Designing a nanobody against a bacterial cold shock domain-containing protein

Target sequence: MAKGKVKWFNDKKGFGFITPDDNSGDVFVHYSVIDKQGFKTLKEDMEVEFEATQTDKGLKATKVVPPAKPAAEEKEKSEKK

Starting nanobody: QLQLVESGGGLVQPGGSLRLSCAASGFTFDDYFDAWVRQPHGKGLEYIATISNDGSFIWYSDSVKGRFTISRDNAKNTLYLQMNSLKPEDTAMYYCARLVLEEDADLDIYKGQGTQVTVSS

Predicted starting complex, target first:
């Protein structure tokens, strides 16, 4: 898996971009490939691992793995009920 | 067919300003994002500014934040990039792009031919 940093992600539209650490080119991310429980979103500047493929429309992520635990003091709002 | 045509590039001294324009013509999408993307020679594409078609979402990369301003004139279907306090590291080919999220999670990217910006003494 490659490593990168989230450039931006729009929650309403469910997509954004990752900048790979090797600067090979920005990668499109759709929420459906985010390997995370709960609401599938990313934050700007979040470091992620990802797999991507070249398409005729550009680089597209096929899997995005956010950190297993975001900043420890920031409590998650994913609650049941 | 959607067509995007950039203009306004050129040679400018450090500290100078340029205003890039991107005229869109052809097919009109209901919902899309516009972006300025640059490519320094020998490097990958870098998205530097993004704006939704209704203006409700605006984003700048840290490399240009505070110096560049993205805007749209919807009546003219034109995207702008005001570039101030230009630096040699801003030297690149600049493209406008229209990003349309399709069903099946595909992103269609319509990109112009680009306009060269060179910042040099």
């Amino acid at each position: 898996m490659a490593k990168g940093k989230v450039k931006w992600f729009n929650d309403k539209k469910g997509f954004g971009f990752i900048t790979p650490d090797d600067n090979s080119g920005d990668v499109f991310v759709h929420y459906s490939v985010i390997d995370k429980q709960g609401f599938k979103t990313l934050k700007e500047d979040m470091e992620v691992e990802f797999e991507a493929t070249q398409t005729d429309k550009g680089l597209k992520a096929t899997k995005v793995v956010p950190p297993a635990k975001p900043a420890a003091e920031e409590k998650e709002k994913s609650e049941k009920k | 067919q959607l067509q995007l045509v950039e203009s306004g590039g050129g040679l400018v001294q450090p500290g100078g300003s340029l205003r890039l324009s991107c005229a869109a013509s052809g097919f009109t999408f209901d919902d899309y994002f516009d972006a300025w993307v640059r490519q320094p020679h020998g490097k990958g594409l870098e998205y530097i500014a993004t704006i939704s078609n209704d203006g409700s979402f605006i984003w700048y990369s840290d490399s240009v934040k505070g110096r560049f301003t993205i805007s749209r004139d919807n009546a003219k279907n034109t995207l702008y990039l005001q570039m101030n306090s230009l630096k040699p590291e801003d030297t690149a080919m600049y493209y406008c792009a229209r990003l349309v999220l399709e069903e099946d999670a595909d992103l269609d990217i319509y990109k112009g031919q680009g306009t060269q910006v060179t910042v040099s003494s």

Every structure and binding outcome here comes from computation, not from experiment.

1. What does Phe57Leu do to a binder position that rests against the target's Trp8 and Asn10? Result: Predicted affinity falls relative to the starting design. The mutant cannot be placed reliably, so its contacts are unknown, but leucine may fit Trp8 less well than a flat phenyl ring.

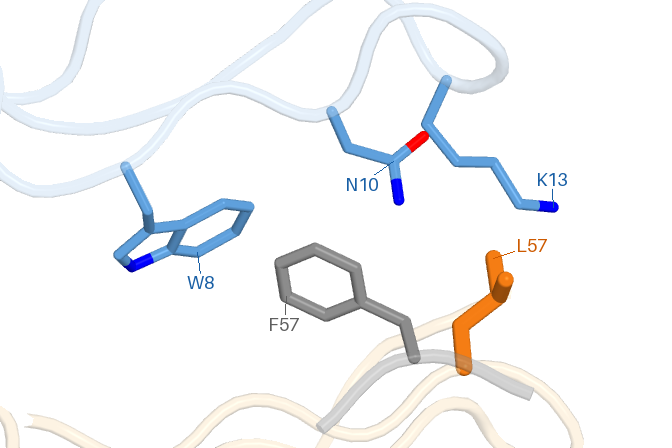
Phe57Leu, with the old side chain gray, the new one orange, and target residues Trp8, Asn10 and Lys13 blue. Here and below, any dashes link polar atoms that lie close in one sampled model; only those that persist from model to model count as bonds in the text.

2. The binder's Ile109 only grazes target Lys57, so how does Ile109Asp fare? Result: It ranks far worse. No dependable pose emerges, despite the opposite charge nearby. Perhaps this position tolerates a charged group poorly.

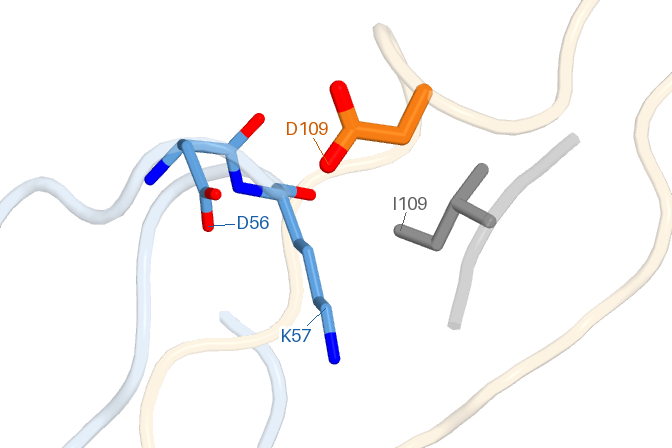
Ile109Asp laid onto the earlier design's pose, with target Asp56 and Lys57.

3. What about Ile109Thr, at the same glancing contact with target Lys57? Result: Predicted binding is essentially unchanged, and the starting design remains the running best. Threonine also just brushes Lys57. Like isoleucine, it branches at the beta carbon, next to the backbone, which may make it an adequate substitute.

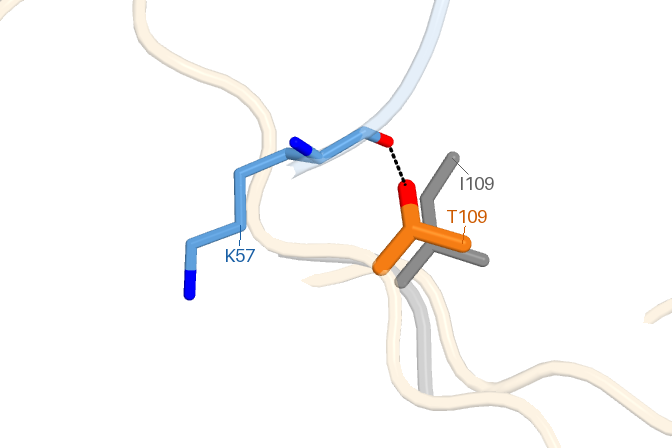
Ile109Thr beside target Lys57.

4. Binder Trp59 lies against target Lys7 and Trp8 and hydrogen-bonds to Glu44 and the Lys7 backbone. What happens with Trp59Phe? Result: Predicted affinity rises, making this the running best. Phenylalanine gives up those hydrogen bonds but keeps the packing. Elsewhere, binder Leu45 gains a backbone hydrogen bond with target Asp26 and binder Ile109 settles against target Lys57, while some other contacts fade. The smaller ring may let the nanobody seat itself better.

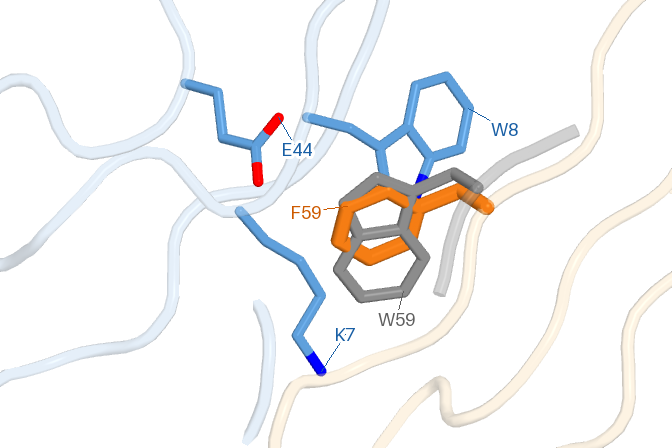
Trp59Phe with target Lys7, Trp8 and Glu44.

5. Binder Thr50 now scarcely reaches target Trp8. What is the effect of Thr50Met? Result: The change is expected to hurt. Methionine does press against Trp8, but binder Phe33 loses that ring and binder Leu107 loses target Phe15. The longer side chain may be displacing useful neighbors.

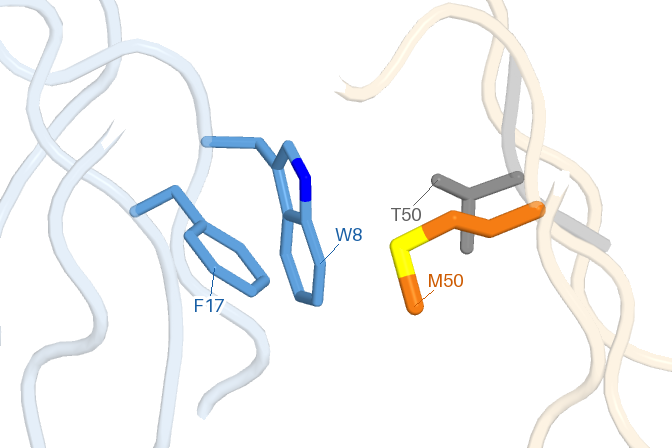
Thr50Met with target Trp8 and Phe17.

6. How does Ala105Asn fare, where the binder's alanine sits against target His30? Result: It ranks about the same and is not kept. Asparagine retains the contact and adds a hydrogen bond to His30, possibly gaining no more than it pays to shed water.

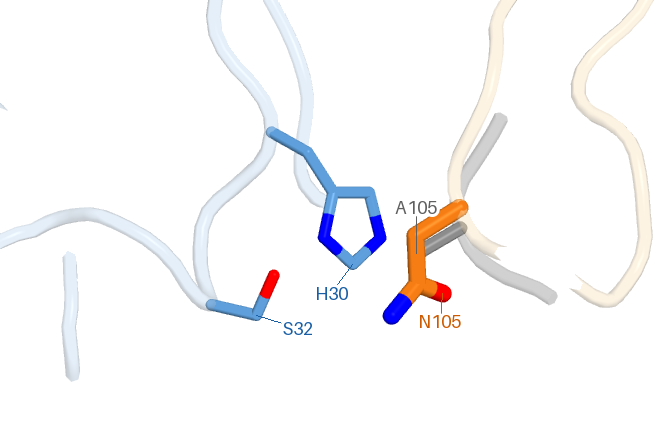
Ala105Asn with target His30 and Ser32.

7. Binder Phe57 touches target Trp8, while binder Leu107 covers target Phe15 and Phe28. What does Phe57Tyr + Leu107Ala do? Result: Predicted binding is reduced. Tyrosine stays on Trp8, but alanine reaches only Phe28, and binder Leu101 and Ala105 come away from target His30. Thinner coverage of the aromatic surface could contribute, though this mutant cannot separate the two changes.

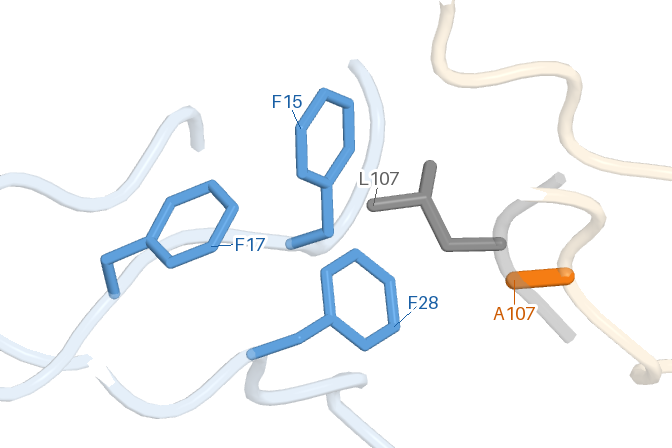
Leu107Ala with target Phe15, Phe17 and Phe28.

8. What follows from Thr50Val + Asp106Gln, given that binder Thr50 grazes target Trp8 and binder Asp106 forms a salt bridge with target Lys60? Result: Predicted affinity is lower. Valine meets Trp8 as binder Phe33 loses it, and glutamine only skims target Lys57 and Lys60. The missing salt bridge, the altered packing or both could be responsible.

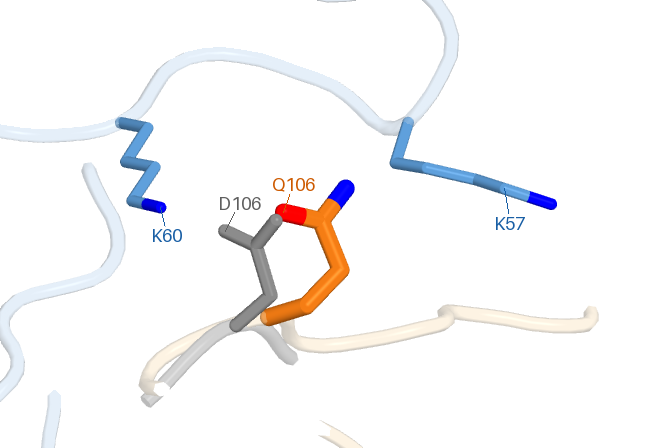
Asp106Gln with target Lys57 and Lys60.

9. In the running best, Ile109 leans on target Lys57. How does Ile109Met compare? Result: The mutant ranks worse. Methionine hardly touches Lys57, suggesting that a flexible, unbranched chain holds this spot less well.

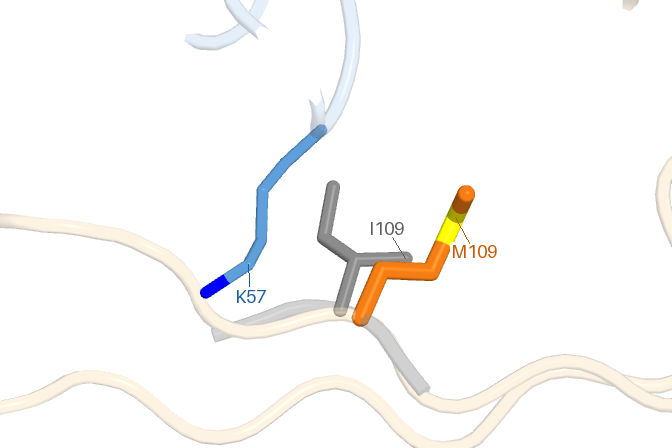
Ile109Met beside target Lys57.

10. Binder Leu101 contacts target Phe15, Phe28 and His30, and binder Ala105 also meets His30. What comes of Leu101Val + Ala105Asp? Result: Predicted binding is improved, and both changes join the running best. Valine keeps Phe15 and Phe28. Aspartate rests on His30, hydrogen-bonds to it and to target Ser32, and makes a backbone hydrogen bond to target Lys60. These polar contacts plausibly help, but neither change is tested alone.

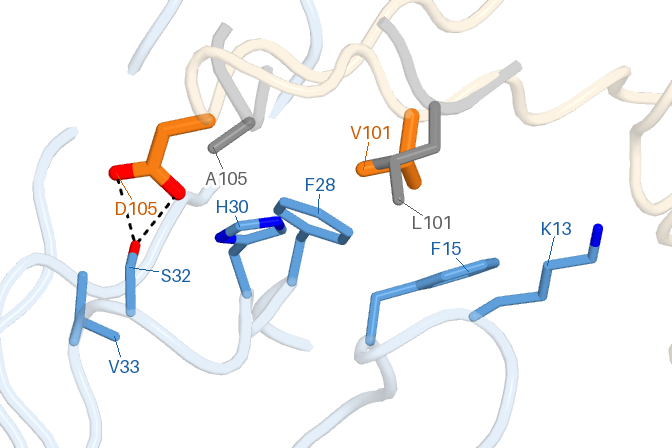
Leu101Val + Ala105Asp with target residues including Phe15, Phe28, His30 and Ser32.

11. With binder Leu107 now resting only on target Phe28, what does Leu107Val bring? Result: Predicted affinity is higher, and the change is carried forward. Valine contacts target Phe15 as well as Phe28, and binder Leu99 gains both rings, although binder Val101 slips off Phe15. A compact, branched side chain may let the loop settle more closely over this hydrophobic patch.

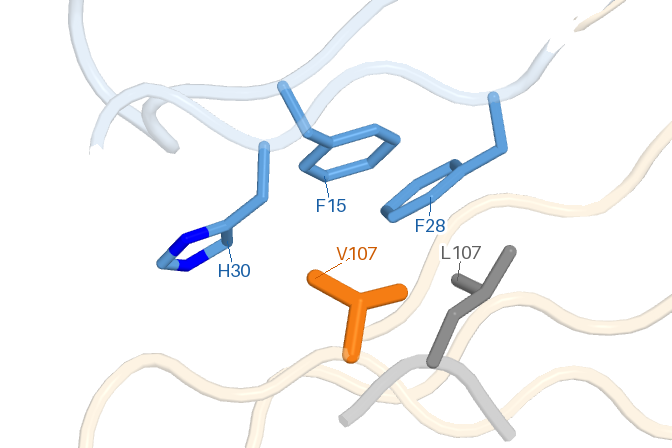
Leu107Val with target Phe15, Phe28 and His30.

12. Binder Phe57 lies on target Trp8, and binder Val107 on target Phe15 and Phe28. How does Phe57Gln + Val107Lys do? Result: Predicted affinity falls sharply. Glutamine hydrogen-bonds to target Asn10, while lysine finds no lasting partner. The nanobody shifts, and its Tyr47 loses backbone hydrogen bonds to target Lys7 and Asp26. Polar side chains probably suit these aromatic surfaces poorly, though each change's share is unknown.

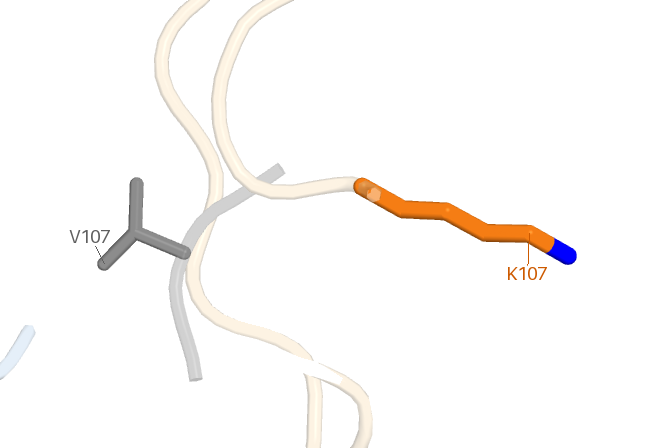
Val107Lys, with the old binder laid onto the new pose and no target residue close enough to draw.

13. Binder Ser52 has no consistent contact with the target. What does Ser52His do? Result: Predicted affinity holds about level, so serine stays. Histidine brushes target Lys13, while binder Asp31 loses its packing there and binder Phe33 loses target Trp8 and Asn10. The contacts do not explain why these losses cost so little.

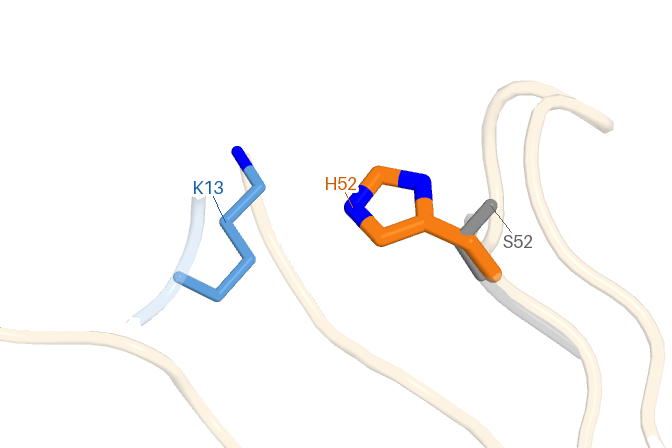
Ser52His near target Lys13.

14. What about Phe59Met + Ile109Leu, where binder Phe59 meets target Lys7 and Trp8, and binder Ile109 now meets target Phe28 and Lys57? Result: This pair ranks far worse. Methionine keeps only Trp8 and leucine only Lys57, and binder Phe33 and Leu99 also lose some packing. Both replacements are hydrophobic, so shape probably matters at one or both positions.

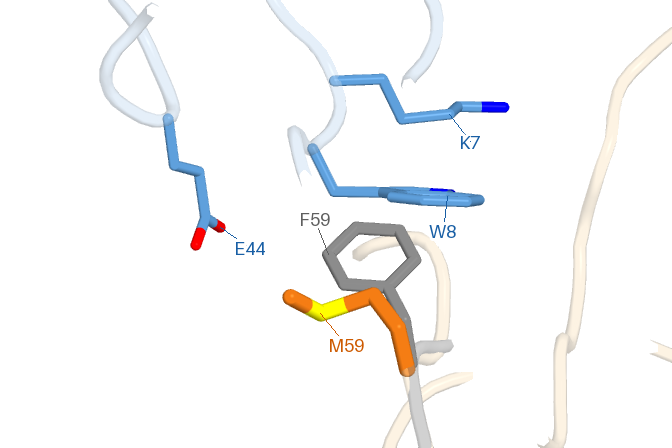
Phe59Met with target Lys7, Trp8 and Glu44.

15. Binder Phe59 spans target Lys7 and Trp8. Binder Asp105 now makes a backbone hydrogen bond to target His30 and both touches and hydrogen-bonds to target Tyr31. How does Phe59Ala + Asp105Tyr fare? Result: Predicted binding is reduced. Alanine loses Lys7. Tyrosine lies against target Lys13, His30 and Tyr31 but lacks the hydrogen bond to Tyr31. Binder Asp62 also approaches the like charges of target Glu44 and Asp45, although binder Lys65 gains a salt bridge to Glu44. The lost contacts and repulsion may outweigh the gains.

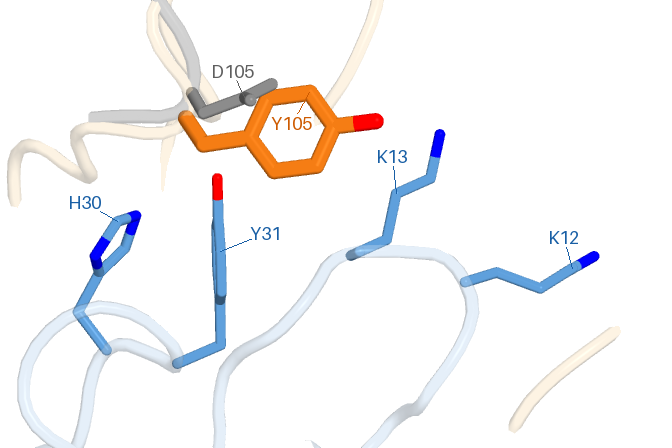
Asp105Tyr with target Lys12, Lys13, His30 and Tyr31.

16. What does Phe57Tyr do on its own, at the binder's contact with target Trp8? Result: Predicted affinity is lower. Tyrosine still sits against Trp8, so the contacts offer no explanation. Its hydroxyl may be awkward to accommodate.

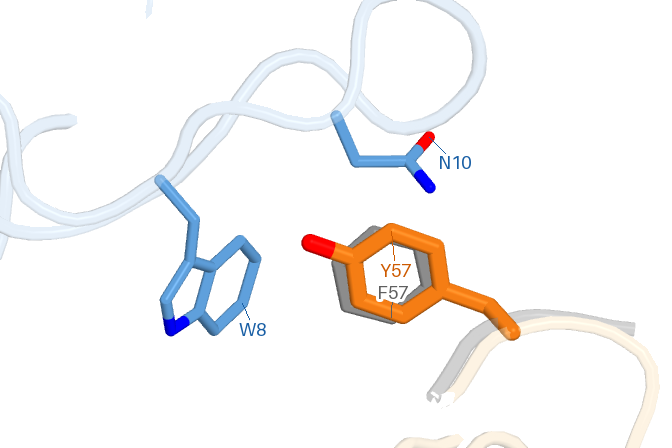
Phe57Tyr with target Trp8 and Asn10.

17. Binder Phe33 touches target Trp8, Asn10, Lys13 and Phe15, whereas binder Val101 only grazes Phe15. What is the effect of Phe33Val + Val101Lys? Result: The mutant ranks about the same and is not adopted. Valine retains only Lys13 and Phe15, and the new lysine hydrogen-bonds to the backbone of target Lys13. A gain at one position may offset a loss at the other.

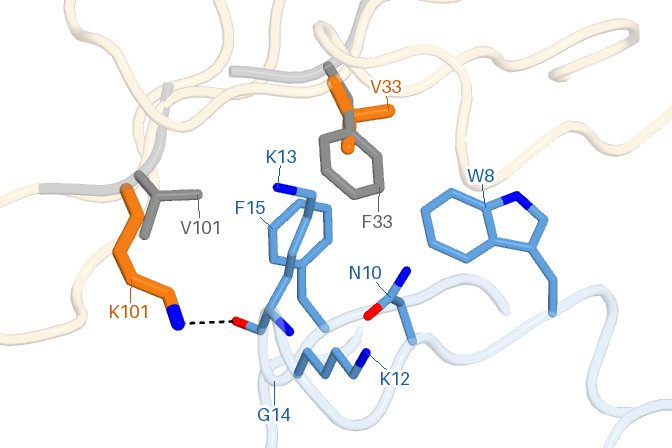
Phe33Val + Val101Lys with target residues including Trp8, Asn10, Lys13 and Phe15.

The best design overall carries Trp59Phe + Leu101Val + Ala105Asp + Leu107Val. It ranks far better than the start, and its interface is predicted with confidence.

Final nanobody: QLQLVESGGGLVQPGGSLRLSCAASGFTFDDYFDAWVRQPHGKGLEYIATISNDGSFIFYSDSVKGRFTISRDNAKNTLYLQMNSLKPEDTAMYYCARLVVEEDDDVDIYKGQGTQVTVSS

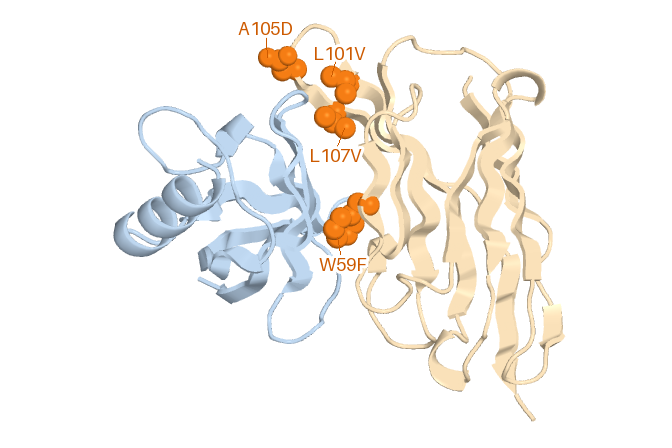
The final complex, with the target pale blue, the binder pale orange and the side chains that differ from the start as orange spheres.

What does this target want from a binder? The predictions favor closely fitted hydrophobic cover for its exposed aromatic rings. Binder Phe33, Thr50, Phe57 and Phe59 gather around target Trp8. Phenylalanine is preferred over leucine or tyrosine at 57, and over tryptophan at 59. Binder Leu99 and Val107 cover target Phe15 and Phe28, with valine ahead of leucine at 107. Binder position 109, beside target Phe28 and Lys57, seems to suit an uncharged, beta-branched side chain.

Polar contacts border this core in the model. Binder Leu45 and Tyr47 make backbone hydrogen bonds to target Asp26, with Tyr47 also bonding to target Lys7, and binder Asp31 forms a salt bridge with target Lys13. Binder Asp105, favored together with Val101, hydrogen-bonds to target His30 and Tyr31.

The predictions argue against methionine at binder position 50 and against aspartate or methionine at 109. Paired changes suggest, less firmly, keeping Asp106 for its salt bridge and avoiding polar side chains at 57 and 107. An added contact or hydrogen bond is no guarantee of higher predicted affinity, so judge each change by how the whole interface settles around it.